The target is large ribosomal subunit protein uL23 from Eubacteriales, or possibly one domain of it: MKAAQDIILKPIITEKSMDFLPLGKYTFKVAKDANKLEIAKAVEELFDVQVEKVHTMNCRGRVKRVGRYVGKTADWKKAIVTVSKDPKPGKDGKKRKSTIEFFDGMY

The starting binder is a nanobody: EVQLVESGGGVVQPGGSLRLSCAASGFTVSDEWMYWYRQAAGIERELIASIYSDGDTSYVDSVKGRFTISRDNSENTMYLQMNSLRAEDTGLYYCTAFVRRRSGSKSRYKQYWGQGTLVTVSS

Modelled complex:
Amino acid sequence: MKAAQDIILKPIITEKSMDFLPLGKYTFKVAKDANKLEIAKAVEELFDVQVEKVHTMNCRGRVKRVGRYVGKTADWKKAIVTVSKDPKPGKDGKKRKSTIEFFDGMY
Amino acid sequence: EVQLVESGGGVVQPGGSLRLSCAASGFTVSDEWMYWYRQAAGIERELIASIYSDGDTSYVDSVKGRFTISRDNSENTMYLQMNSLRAEDTGLYYCTAFVRRRSGSKSRYKQYWGQGTLVTVSS
């Protein structure tokens, strides 16, 4: 089983993904071989939130020009994670967050 | 202790250039997700540029082609090169980082902010 930081590779910040933020939906690039349960657990661990739902999509790599060379980036997996607005306390009894903070102020 | 300190802000004419610096301590700039935000008066902070641990960068449309985010691992510093500046680029510029912290067997991201550096674009 991969560590949480190896499952959640980076946030995806686009005009479309920013429209989902008021709905508690956060978009990430994730490990290609990660399933929805692994993604949910990783997000809960890394960001101290309760995850309600995970939707995944397989994305094709893009054609890219570097000087005179043309290559293709690797195919990748995207996840849209719905975070609870009213989370239950964590296993240590402490409050969990209702948002992923680094998205605050984008909408 | 994690600290981020911005510098390089100032007054510049439209069409001019500035380079902002974000000096980091307490973590390695190439290991973490780092961002530049800006805040104009009366408006919420907006993300303008990002750089990730894999070296990928991204920009919002309003700065794409004019601003370049980069980092120098030997100086442990992130930069924002701002070219072709416009009046609407005026604002307080912040750097921020998501730094991975371990607590026992778990990893957790914590976000740290600098104090900001003021950029004024005026004729």

The site takes in the target's strand from Leu9 to Pro11, loop residues Ile13 and Asp48, and helical residues including Gln5, Glu45 to Phe47, and Phe102. The binder's CDR1 and CDR2 loops meet the strand, while its CDR3 runs along target residues 45 to 48. Numbering is sequential along each chain. All structures and binding effects described here are computed, not measured. Each round alters the working design, the best binder so far.

Round 1. What happens with isoleucine in place of Trp33, in CDR1?

Result: The replacement is expected to hurt and is not kept. Trp33 hydrogen-bonds to the backbone of target Leu9 and lies against target Leu9, Lys10, Pro11, Phe47 and Phe102. The isoleucine variant cannot be placed reliably on the target. Its side chain has no hydrogen-bond donor and is probably too small to span this patch.

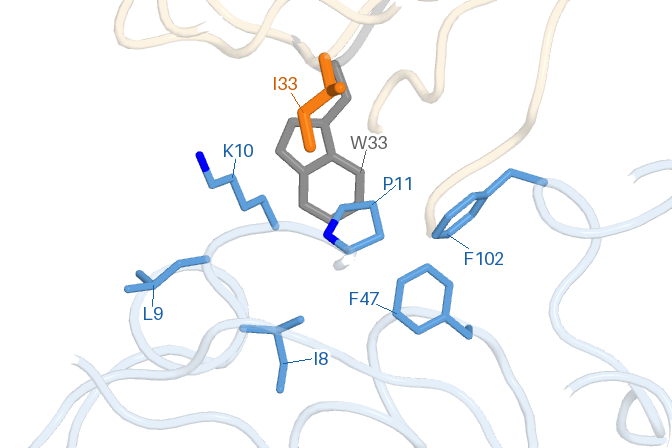
Isoleucine (orange) in place of Trp33 (gray), laid onto the earlier design's pose, with target Leu9, Pro11, Phe47 and Phe102 in blue. Only one of the repeated predictions is pictured each time, with dashes for its possible hydrogen bonds; some don't hold up in repeat predictions, and the text doesn't count them.

Round 2. How does CDR3 fare with alanine in place of Ser107 and serine in place of Arg108?

Result: The pair is expected to hurt, so both original residues stay. Ser107 hydrogen-bonds through its backbone to target Glu45, while Arg108 bonds to that glutamate's backbone and forms a salt bridge with target Asp48. The variant gives no trustworthy arrangement to compare. Losing the charge may matter, but the two effects cannot be separated.

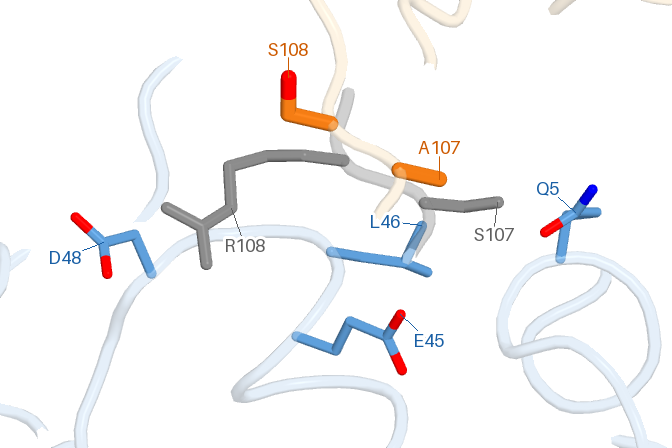
Alanine in place of Ser107 and serine in place of Arg108, with target Glu45, Leu46 and Asp48.

Round 3. What does tryptophan in place of Tyr52 do in CDR2?

Result: It is expected to hurt, and tyrosine remains. Tyr52 rests against target Lys10 and Pro11. A bulkier ring may fit less well, although the variant's position is too uncertain to confirm this.

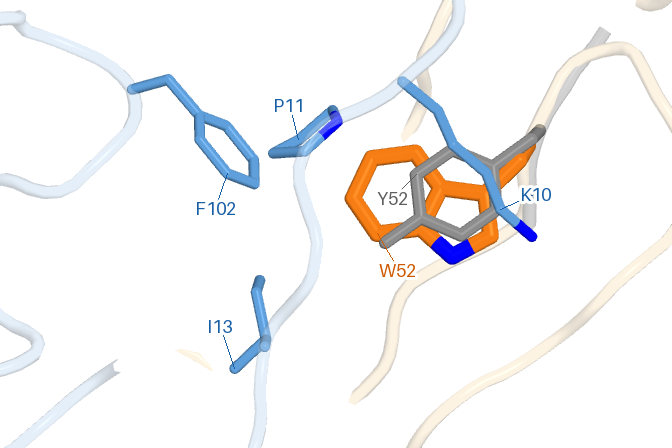
Tryptophan in place of Tyr52, with target Lys10, Pro11 and Ile13.

Round 4. What follows from leucine in place of Arg100, in CDR3?

Result: This is expected to help greatly, and Leu100 enters the working design. Both side chains touch target Gln5, so the contacts alone do not explain the gain. Possibly leucine, uncharged and less flexible, costs less to remove from water and hold in place.

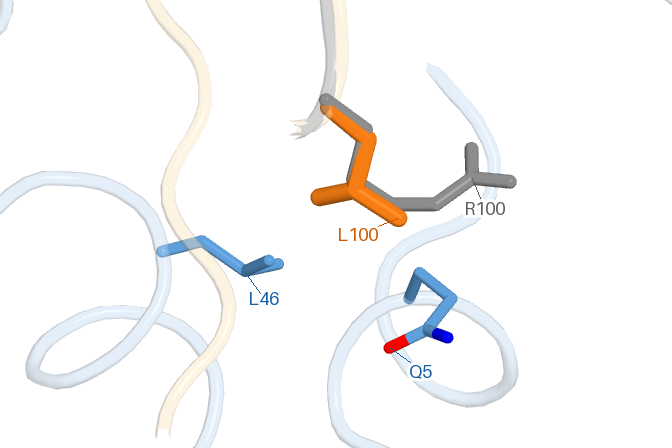
Leucine in place of Arg100, with target Gln5 and Leu46.

Round 5. How does CDR2 respond to alanine in place of Tyr52?

Result: Alanine is expected to hurt and is set aside. It still touches target Lys10 but no longer reaches target Pro11. Aromatic rings often stack favorably on proline, and a methyl group is probably a poor substitute.

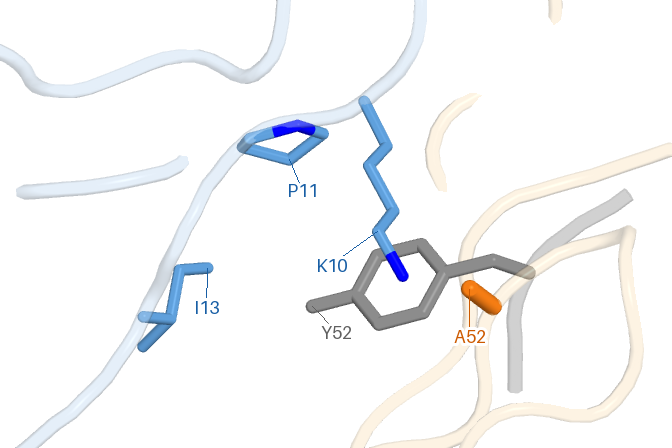
Alanine in place of Tyr52, with target Lys10 and Pro11.

Round 6. What is the effect of valine in place of Arg108, in CDR3?

Result: The change is expected to hurt, so arginine stays. In this working design, Arg108 lies against target Leu46 and Asp48 and pairs with the aspartate's charge. Valine only grazes target Glu45 and Leu46, suggesting that reach and positive charge both matter here.

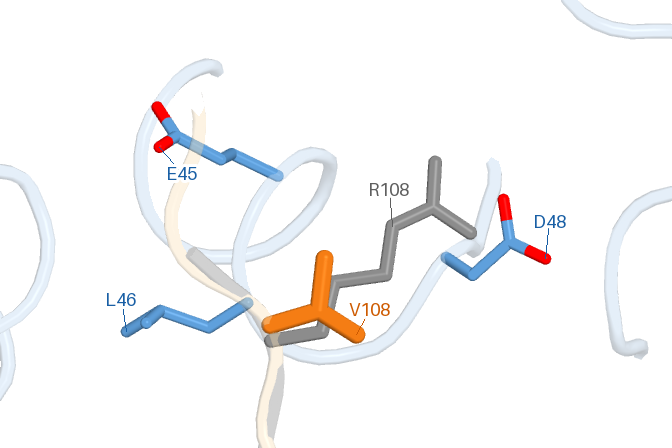
Valine in place of Arg108, with target Glu45, Leu46 and Asp48.

Round 7. What about tryptophan in place of Tyr35 in CDR1, together with tyrosine in place of Ser58 in CDR2?

Result: Together they are expected to help, and both are carried forward. Tyr35 only skimmed target Pro11, Ile13 and Phe102, and Ser58 had no consistent partner. Now Trp35 sits against target Ile13 and Phe102, and Tyr58 also meets that isoleucine. The larger rings plausibly cover more hydrophobic surface, though neither can be credited alone.

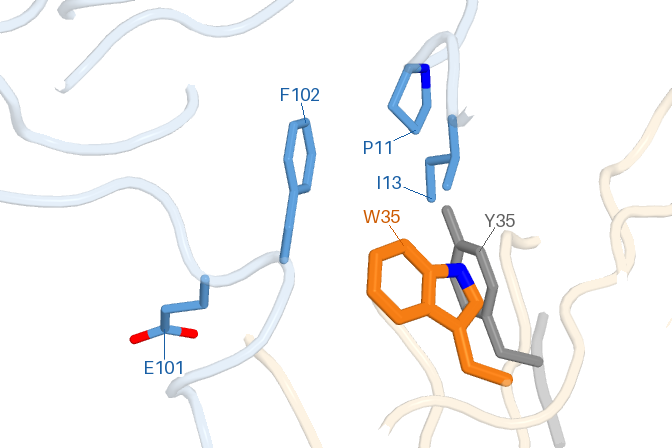
Tryptophan in place of Tyr35, with target Pro11, Ile13 and Phe102.

Round 8. What happens with valine in place of Phe98, in CDR3?

Result: Valine is expected to help and joins the working design. By this stage Phe98 makes no stable contact with the target, whereas Val98 nestles against target Phe102. The smaller side chain may let the surfaces settle together, even though binder Trp35 loses touch with target Ile13.

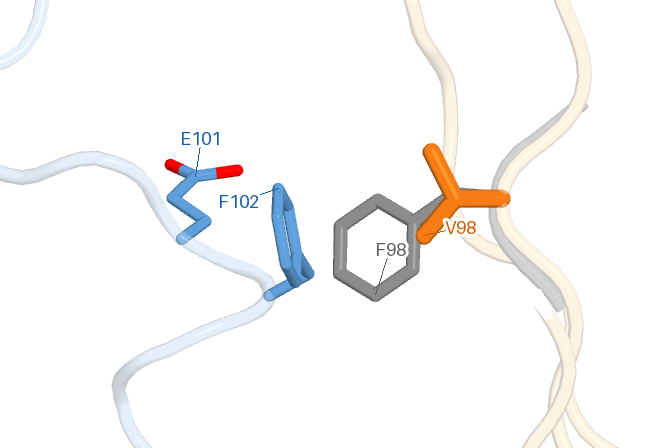
Valine in place of Phe98, with target Glu101 and Phe102.

Round 9. On this working design, what does tryptophan in place of Tyr52 do in CDR2?

Result: Again it is expected to hurt and is dropped. Tryptophan keeps tyrosine's contacts with target Lys10 and Pro11 and adds target Ile13. These contacts leave the setback unexplained, a reminder that touching more residues need not mean fitting better.

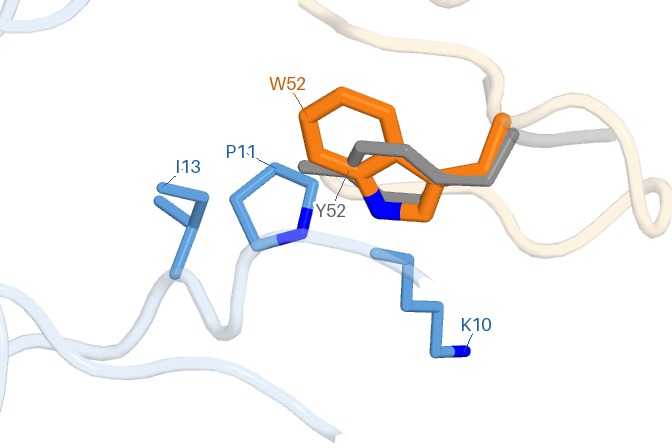
Tryptophan in place of Tyr52, beside target Lys10, Pro11 and Ile13.

Round 10. How does CDR3 respond to proline in place of Leu100 and serine in place of Lys106?

Result: This combination is expected to hurt badly, and neither replacement is kept. Position 100 still touches target Gln5, position 106 still touches target Glu45, and binder Tyr109 gains contact with that glutamine, so the contacts offer little explanation. Proline may strain the loop's backbone, or serine may give up lysine's attraction to the glutamate.

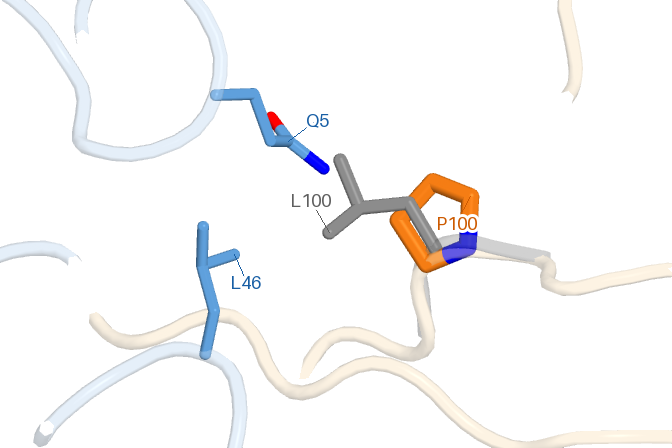
Proline in place of Leu100, with target Gln5 and Leu46.

Round 11. What follows from asparagine in place of Lys106 and isoleucine in place of Tyr109, both in CDR3?

Result: They are expected to hurt greatly and are discarded. Asn106 loses lysine's contact with target Glu45. Ile109 still touches target Leu46 and Phe47 and adds target Phe102, but its backbone no longer bonds to that of the leucine. Binder Ser107 and Arg108 also lose their hydrogen bonds to target Glu45. The loop appears to shift, and a new salt bridge from binder Arg101 to target Asp6 seems insufficient to compensate.

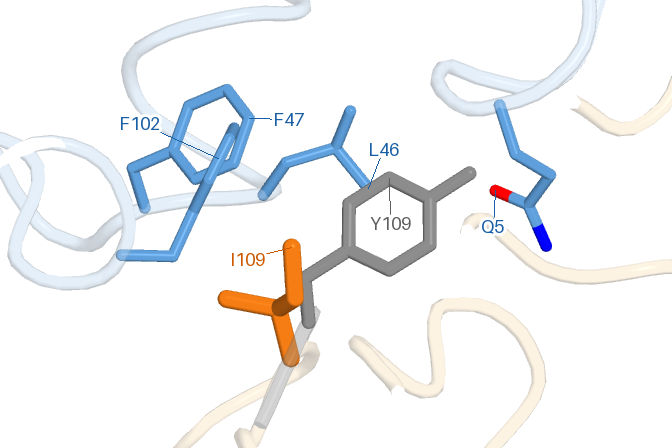
Isoleucine in place of Tyr109, with target Leu46, Phe47 and Phe102.

Round 12. What is the effect of serine in place of Tyr52, in CDR2?

Result: Serine is expected to hurt, leaving the working design unchanged. It loses target Pro11 and only brushes target Lys10. Binder Trp35 and Tyr58 gain contacts with target Ile13 and Thr14, respectively, but binder Trp33 loses its packing and hydrogen bond with target Leu9. The tyrosine may therefore also support its neighbor.

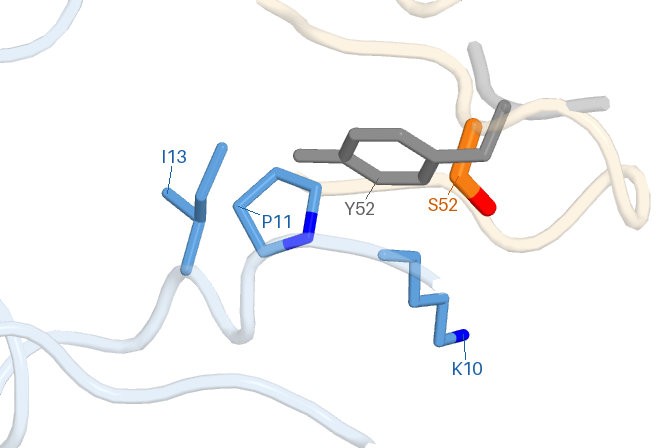
Serine in place of Tyr52, with target Lys10 and Pro11.

Round 13. What about arginine in place of Tyr58 in CDR2, with isoleucine in place of Ser107 in CDR3?

Result: The two are expected to hurt and are not adopted. Tyr58 covers target Ile13 and Met18, whereas arginine leaves them and brings its positive charge near target Lys10. Ile107 leans on target Glu45 and Leu46 but lacks serine's backbone hydrogen bond to the glutamate. Either replacement could be responsible.

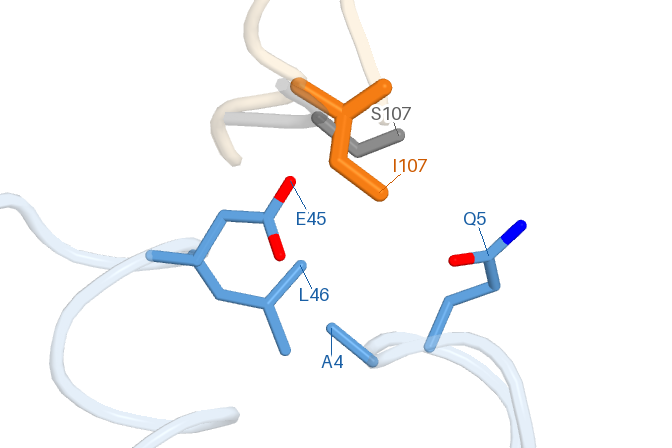
Isoleucine in place of Ser107, with target Glu45 and Leu46.

Round 14. How does CDR3 fare with leucine in place of Tyr109?

Result: Leucine is expected to hurt, so tyrosine stays. The backbone hydrogen bond to target Leu46 survives, as does packing with target Leu46 and Phe47. The contacts show no cause, though a flat ring may cover this surface better than a branched chain.

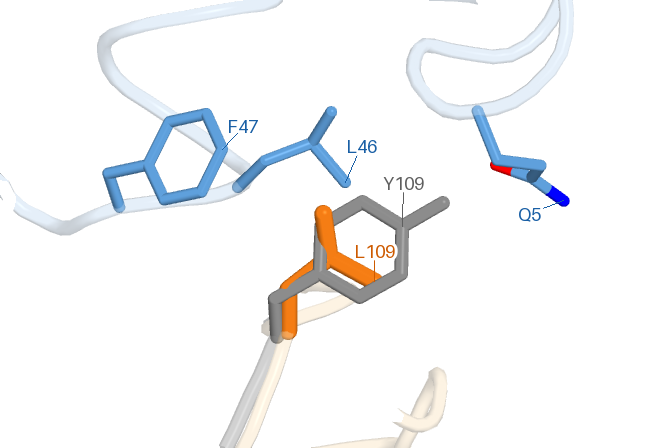
Leucine in place of Tyr109, with target Leu46 and Phe47.

Round 15. What happens with serine in place of Asp54 in CDR2 and valine in place of Arg108 in CDR3?

Result: The pair is expected to hurt severely and is dropped. Both salt bridges vanish, one to target Lys10 and one to target Asp48. Ser54 finds no lasting partner, and Val108 scarcely reaches target Glu45 and Leu46. That glutamate also loses its hydrogen bond from position 108 and its contact with binder Lys106. Round 6 implicates the valine, but the serine's share is unknown.

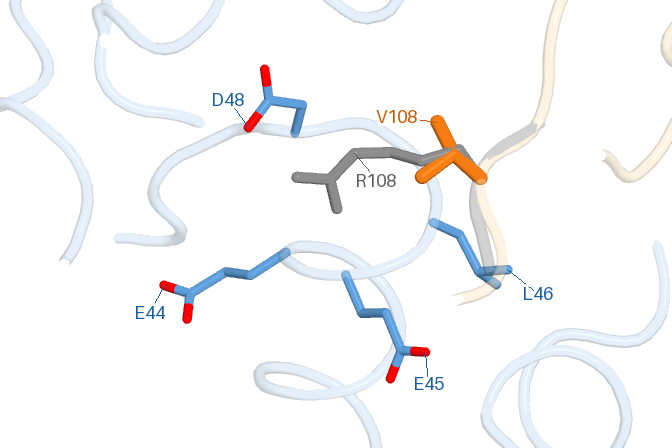
Valine in place of Arg108, beside target Glu45, Leu46 and Asp48.

Round 16. What do methionine in place of Val98 and asparagine in place of Arg108 do in CDR3?

Result: They are expected to hurt a great deal, and the working design stands. Met98 keeps contact with target Phe102 and adds target Phe47, while binder Tyr37 gains a hydrogen bond to the Phe102 backbone. Asn108 touches target Leu46 but forfeits arginine's bonds to target Glu45 and Asp48. That loss probably contributes, although methionine is not tested alone.

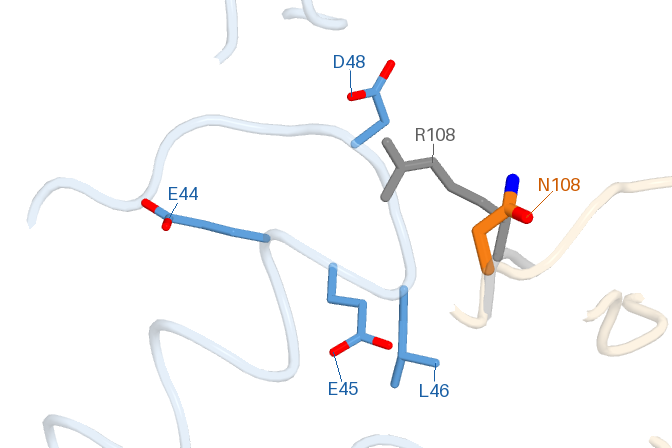
Asparagine in place of Arg108, with target Glu45, Leu46 and Asp48.

Round 17. What follows from serine in place of Gln111, in CDR3?

Result: It is expected to hurt, and glutamine is retained. Gln111 rests on target Phe102, which the shorter serine hardly reaches. Binder Tyr37 and Tyr58 gain contacts, but binder Trp33 loses its packing and hydrogen bond with target Leu9. The losses seem to outweigh the gains.

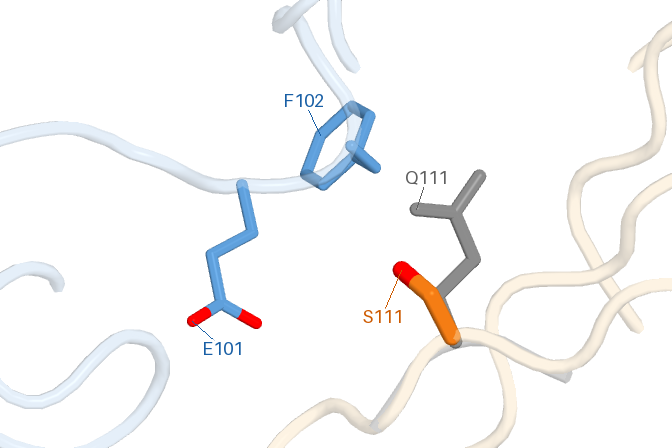
Serine in place of Gln111, with target Glu101 and Phe102.

The best design in the series carries Trp35, Tyr58, Val98 and Leu100. It is predicted to bind far better than the starting design, with a confidently modelled interface.

Its sequence is: EVQLVESGGGVVQPGGSLRLSCAASGFTVSDEWMWWYRQAAGIERELIASIYSDGDTYYVDSVKGRFTISRDNSENTMYLQMNSLRAEDTGLYYCTAVVLRRSGSKSRYKQYWGQGTLVTVSS

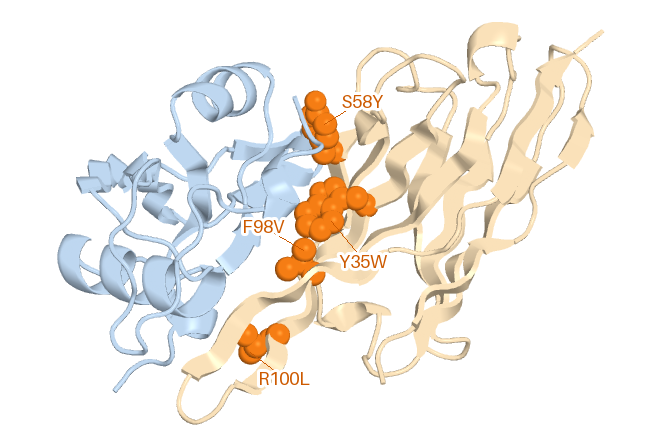
The whole final complex, with the target pale blue, the binder pale orange and side chains that differ from the start as orange spheres.

For this target, the predictions favor aromatic side chains over the strand and nearby hydrophobic surface. Binder Trp33 spans target Leu9 to Pro11, Phe47 and Phe102, and Tyr52 suits target Lys10 and Pro11 better than the larger or smaller residues tried. Binder Trp35 and Tyr58, favored as a pair, cover target Phe102, Met106, Ile13 and Met18. In CDR3, the predictions prefer aliphatic side chains at Val98 and Leu100, a ring at Tyr109, and the reach of Gln111.

They also favor complementary charges, with binder Arg108 facing target Asp48. Binder Asp54 and Asp56 pair with target Lys10, and binder Lys106 meets target Glu45, although none of these three is tested alone. The changes to avoid, by these predictions, are shortening Trp33, Tyr52 or Arg108 and, more tentatively, putting proline at position 100, placing positive charge beside target Lys10, or disturbing CDR3's backbone hydrogen bonds to target Glu45 and Leu46.